# Reviewing a minibinder for a MerR family regulator

A histidine stands out from one helix of the target, a MerR family transcriptional regulator from Pseudoalteromonas, with tyrosines and short loops nearby. The starting binder, 91 residues long, lays its second and third helices across this surface. Every interface here is model-generated, and every binding effect is computed rather than measured.

Target sequence: MNVMEFSKRVGISPHTIRYYDKVGLFNETRRLPNGHRCFQNEDIVWLEFILRLKDTGMTIAEIHKYAELRKKGQKTIAKRQAMLCEHSIKLEQQIKTQQKHLEKLNDKINYYQSLKESK

Starting binder: SSFERLERIAERVLRHFIRLLRLAVEEIEREGRVSPRLLDAIAFAAYLLASMADYFAELAELRRSGAGEAAEEKLLEEVEKAEREMYGWYQ

Each variant is made from the best design so far and compared with it.

## 1. S51→D and W89→Y

The binder with S51→D and W89→Y is predicted to be far weaker than the starting design, and no reliable pose emerges. Binder W89, on helix 3, spans target Y19, Y20, K54 and I60, while S51, on helix 2, only grazes target H15. A smaller ring may underfill that broad patch, or the new charge may fit poorly.

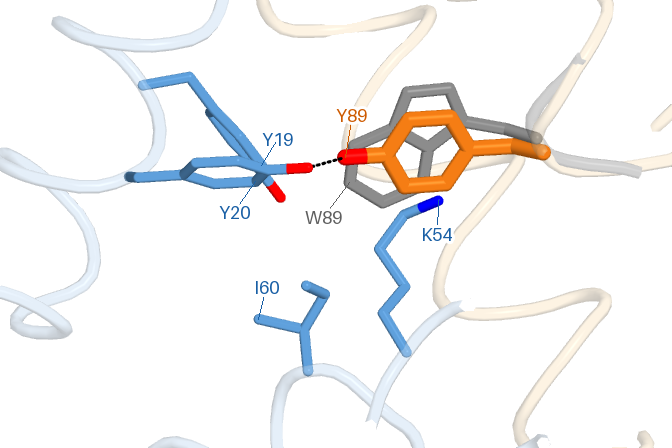
W89→Y beside target Y19, Y20, K54 and I60, with the old side chain gray, the new one orange and target residues blue. Each close-up shows one of several predicted models, with close polar atoms joined by dashes; the text counts only contacts that most of the models share.

## 2. L48→F

With L48→F, the predicted binding verdict is an improvement, and the edit stays. Both helix 2 side chains rest against target H15, but a flat ring probably suits the imidazole better. Binder Y55, already hydrogen-bonded to H15, now also leans on it.

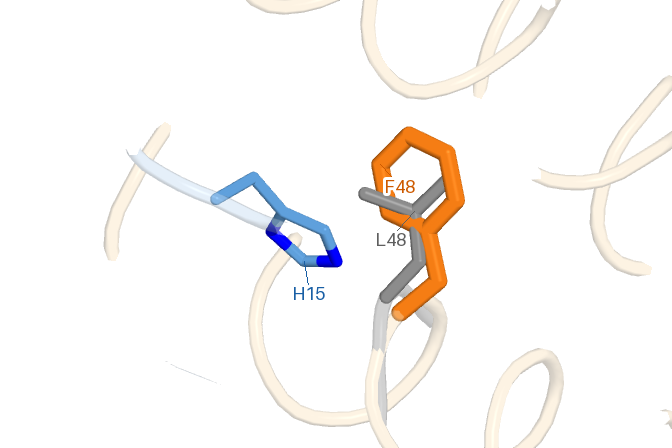
L48→F beside target H15.

## 3. R37→N and K81→M

When R37→N and K81→M are applied, binding should strengthen, so both carry forward. Binder R37 and K81 give up hydrogen bonds to the backbone of target K54 and G11, respectively. N37 merely brushes target G57, M58 and T59, while M81 keeps contact with I12 and S13, possibly helped by being uncharged. Binder E78 also lies against target P14 and gains a salt bridge to R18. Neither edit can claim the gain alone.

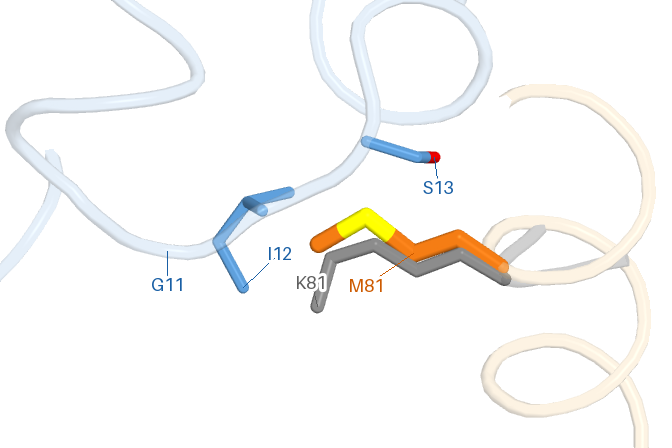
K81→M beside target G11, I12 and S13.

## 4. F48→Y

The F48→Y variant's predicted binding underperforms the best design so far. The ring still meets target H15, so the contacts do not explain the loss. The added hydroxyl may be costly to bury.

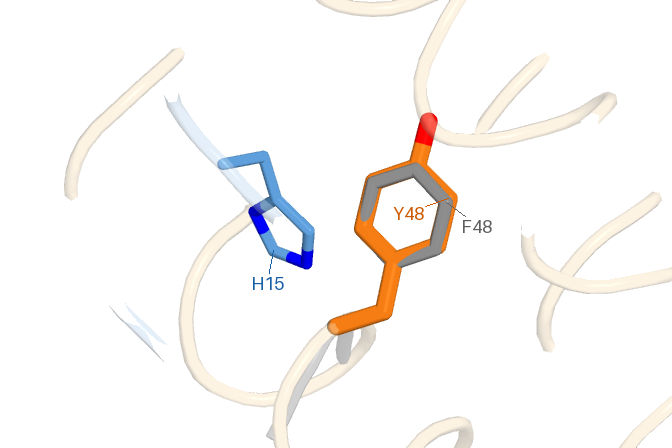
F48→Y beside target H15.

## 5. L49→A and A53→P

The model suggests that L49→A and A53→P leave affinity higher than before, and both are kept. Neither helix 2 position contacts the target consistently, before or after. Binder E78 trades its salt bridge to target R18 for contact with M4. Proline disturbs helices, so the binder may sit differently, but the cause is unclear.

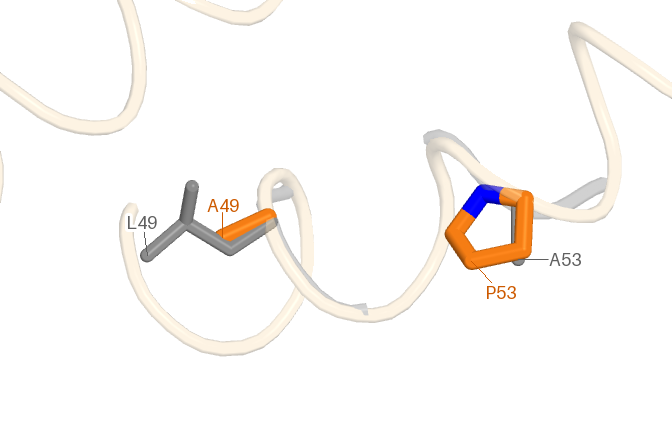
L49→A and A53→P, with no target residue close enough to draw.

## 6. P36→S and F44→W

The binder with P36→S and F44→W is a far weaker predicted hit. Serine retains proline's contact with target T59. Binder F44 lies against target H15, T16 and Y19, whereas tryptophan loses T16, perhaps because it is too bulky to seat properly. Binder E78 leaves M4 and regains its R18 salt bridge, without rescuing the variant.

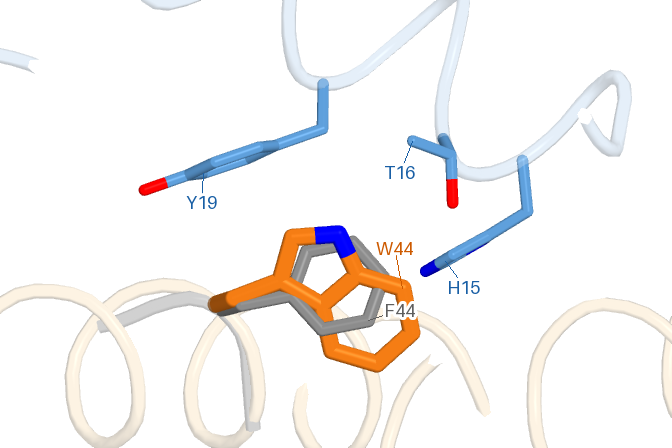
F44→W beside target H15, T16 and Y19.

## 7. Y47→H and Y55→H

For Y47→H with Y55→H, the computed verdict is worse binding. At binder position 47, histidine keeps target Y19 and K22 but loses H15. At 55, it drops the hydrogen bond to H15 and hardly reaches that residue. Both shorter rings seem to leave the target histidine less enclosed.

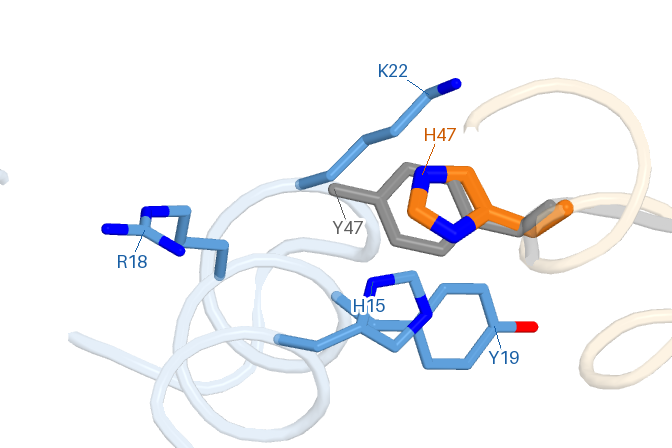
Y47→H beside target H15, R18, Y19 and K22.

## 8. D40→T and A82→E

When D40→T and A82→E are applied, binding is expected to weaken sharply, and the model finds no convincing pose. Binder D40 lies against target T59 and I60 and hydrogen-bonds to the I60 backbone, while A82 sits against H15. Threonine may be too short for that bond, and glutamate may crowd the histidine.

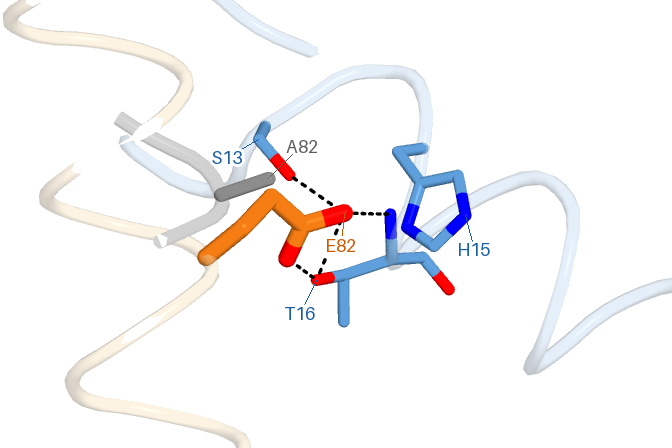
A82→E beside target S13, H15 and T16.

## 9. D40→A and Y55→H

Predicted binding for the D40→A, Y55→H variant falls far below the best design so far, again without a dependable pose. Alanine cannot make aspartate's hydrogen bond to the target I60 backbone, and binder Y55's hold on H15 is disturbed too. Variant 7 keeps a pose despite Y55→H, which hints that D40 matters but does not isolate it.

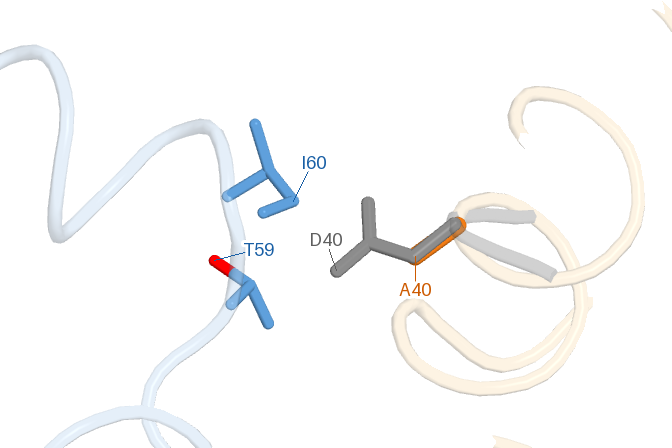
D40→A beside target T59 and I60, with the variant laid onto the earlier design's pose.

## 10. F44→H and M81→N

The model suggests that F44→H and M81→N leave affinity much lower. Histidine at binder position 44 retains target Y19 but loses H15 and T16. Binder M81 runs along target G11, I12 and S13, whereas asparagine only skims S13. Both spots appear to prefer larger nonpolar side chains.

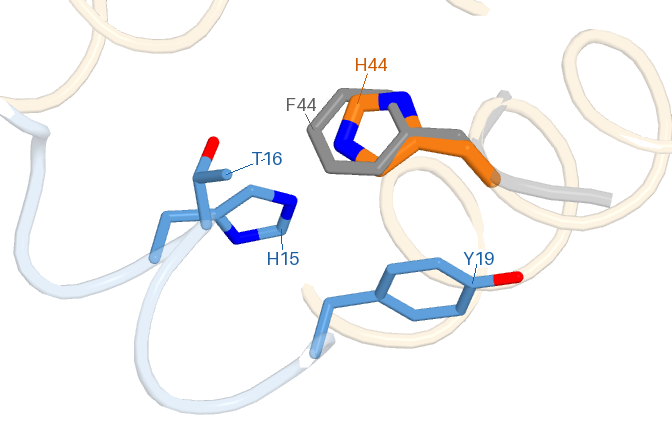
F44→H beside target H15, T16 and Y19.

## 11. A82→S

The binder with A82→S is predicted to be weaker than the best design so far. Serine keeps contact with target H15 and even adds a hydrogen bond to S13. That bond may not repay the cost of stripping water from a hydroxyl, and serine also favors helices less than alanine does.

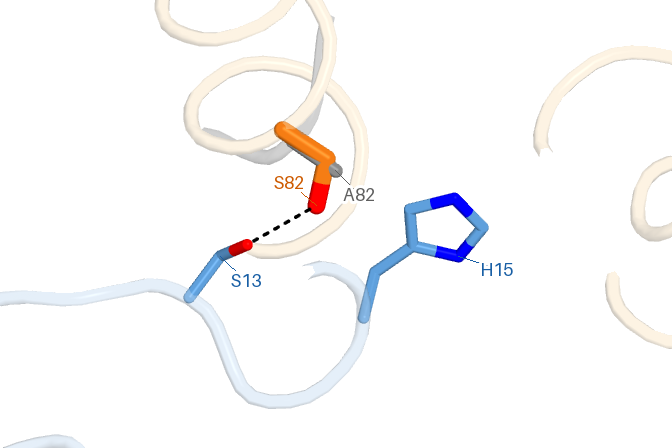
A82→S beside target S13 and H15.

## 12. P36→G and E85→A

The modelled verdict on P36→G with E85→A is much worse binding. Binder E85 hydrogen-bonds to target T16 and to both the side chain and backbone of S13. Alanine loses all of these and just grazes T16, while glycine nearly loses proline's contact with T59. The missing hydrogen bonds are a plausible cause, though the edits are not separated.

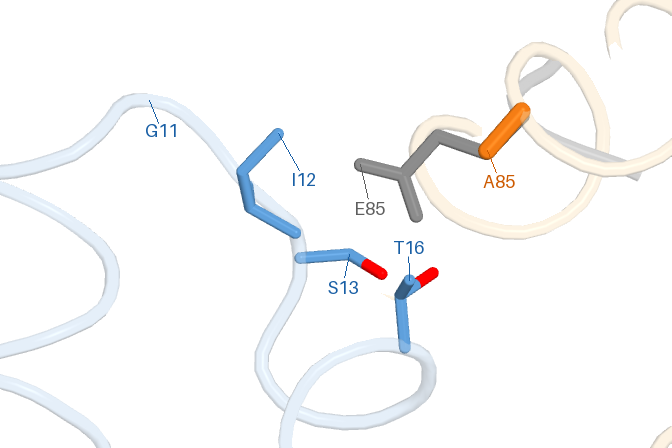
E85→A beside target G11, I12, S13 and T16.

## 13. N37→Q

When N37→Q is applied, predicted binding stays about the same, and N37 remains. Either amide makes only glancing contact with target loop residues G57 and T59, so the extra length seems to offer nothing.

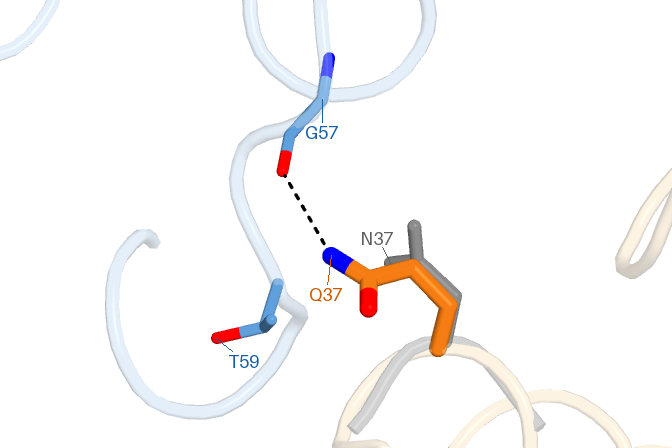
N37→Q beside target G57 and T59.

## 14. F44→M and E85→D

The F44→M, E85→D variant's computed binding trails the best design so far by a wide margin. Methionine keeps target T16 and Y19 but loses H15. Aspartate preserves the hydrogen bonds to S13 and T16, yet rests on T16 instead of S13, and binder W89 loses Y19. The shorter acid may pull helix 3 out of position, or the missing ring may be responsible.

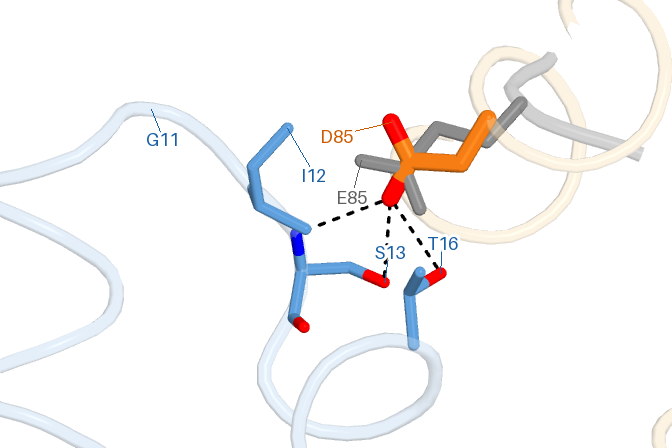
E85→D beside target G11, I12, S13 and T16.

## 15. M81→N and A82→L

The model suggests that M81→N and A82→L leave affinity far lower, with no trustworthy pose. Asparagine probably cannot match methionine's reach along target G11, I12 and S13, and leucine may be too large for alanine's place against H15.

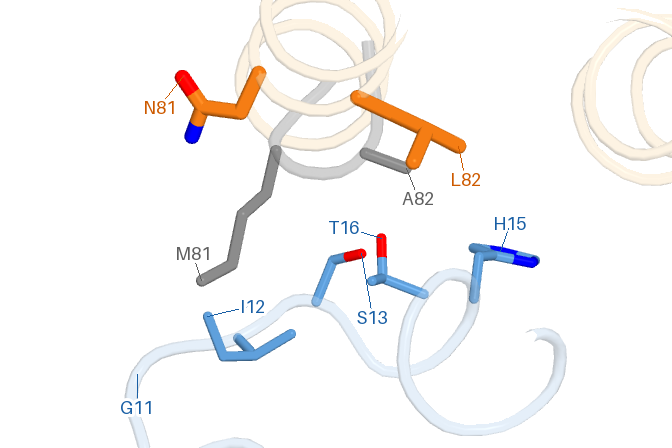
M81→N and A82→L beside target G11, I12, S13, H15 and T16.

## 16. A49→L and M81→K

The binder with A49→L and M81→K, which restore starting residues, is a weaker predicted hit. Position 49 still has no lasting target contact. Lysine keeps target I12 and S13 and hydrogen-bonds to the G11 backbone where methionine simply rests, and binder Y55 gains a hydrogen bond to R18. These bonds do not explain the loss, which could come from either edit.

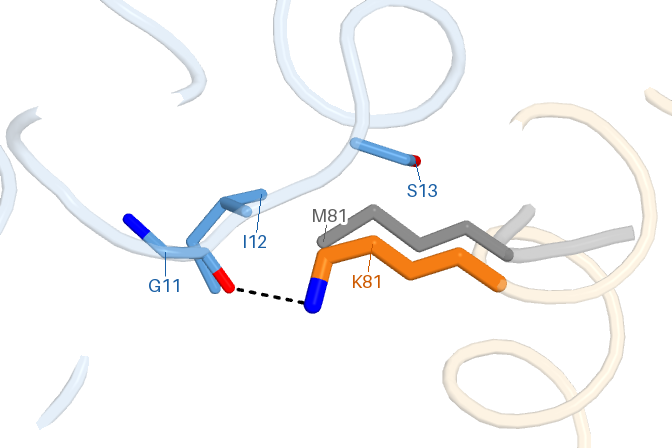
M81→K beside target G11, I12 and S13.

## 17. E78→D and E85→H

For E78→D with E85→H, the predicted verdict is far poorer binding. The shorter acid at binder position 78 keeps target P14 but loses M4. Histidine at 85 touches and hydrogen-bonds to T16 but gives up S13 entirely, probably because its ring cannot mimic a carboxylate on a flexible arm.

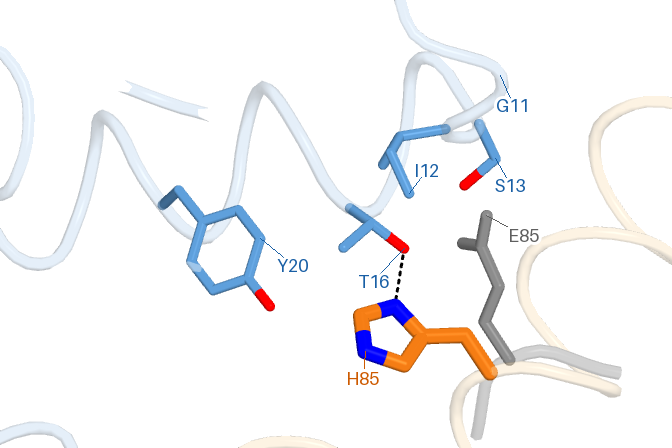
E85→H beside target G11, I12, S13, T16 and Y20.

## 18. K74→S

When K74→S is applied, binding should remain roughly unchanged, and K74 stays. Both side chains only brush target M4, suggesting that this helix 3 position is peripheral.

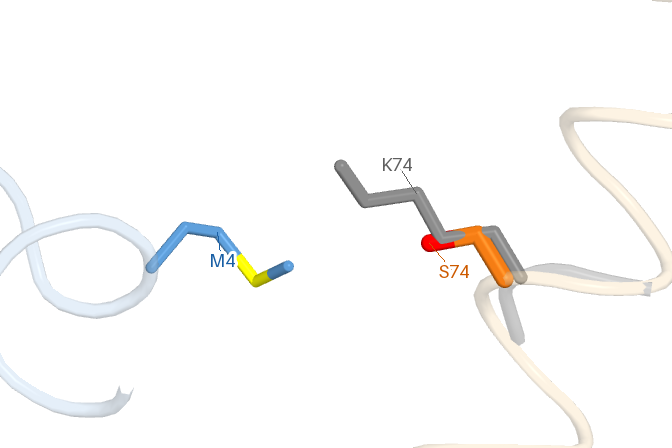
K74→S beside target M4.

## What this target wants

The overall best is variant 5, carrying R37→N, L48→F, L49→A, A53→P and K81→M. It is predicted to bind far better than the start, with a confidently modelled interface.

Final binder: SSFERLERIAERVLRHFIRLLRLAVEEIEREGRVSPNLLDAIAFAAYFAASMPDYFAELAELRRSGAGEAAEEKLLEEVEMAEREMYGWYQ

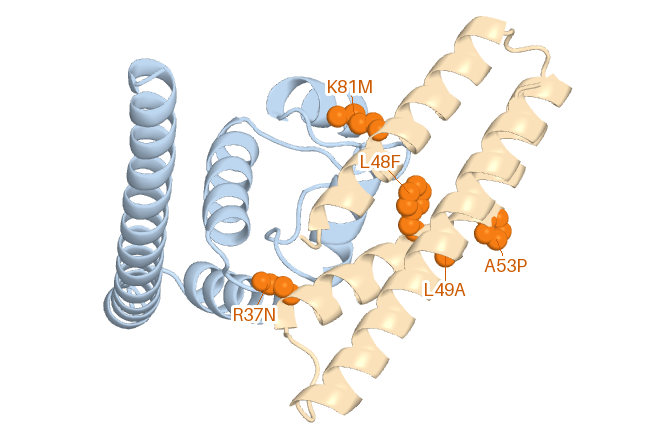
The final complex, with the target pale blue, the binder pale orange and side chains that differ from the start as orange spheres.

The predictions favor surrounding target H15 with binder rings F44, Y47, F48 and Y55, plus a small A82. The evidence is cleanest at 48, where phenylalanine beats leucine and tyrosine, and at 82, where alanine beats serine. Support elsewhere comes mostly from paired edits.

Around that core, the predictions favor binder E85 hydrogen-bonding to target S13 and T16, D40 to the I60 backbone, and a broad W89 covering Y19, Y20, K54 and I60. Nonpolar M81 follows the target's G11 to S13 loop, while P36 meets T59 and E78 reaches M4 and P14. Binder positions 37 and 74 tolerate the swaps tested alone.

The predictions argue against shrinking the interface rings or acids, replacing F44, or adding bulk or polarity at 82. An extra hydrogen bond or salt bridge does not by itself signal better predicted binding here.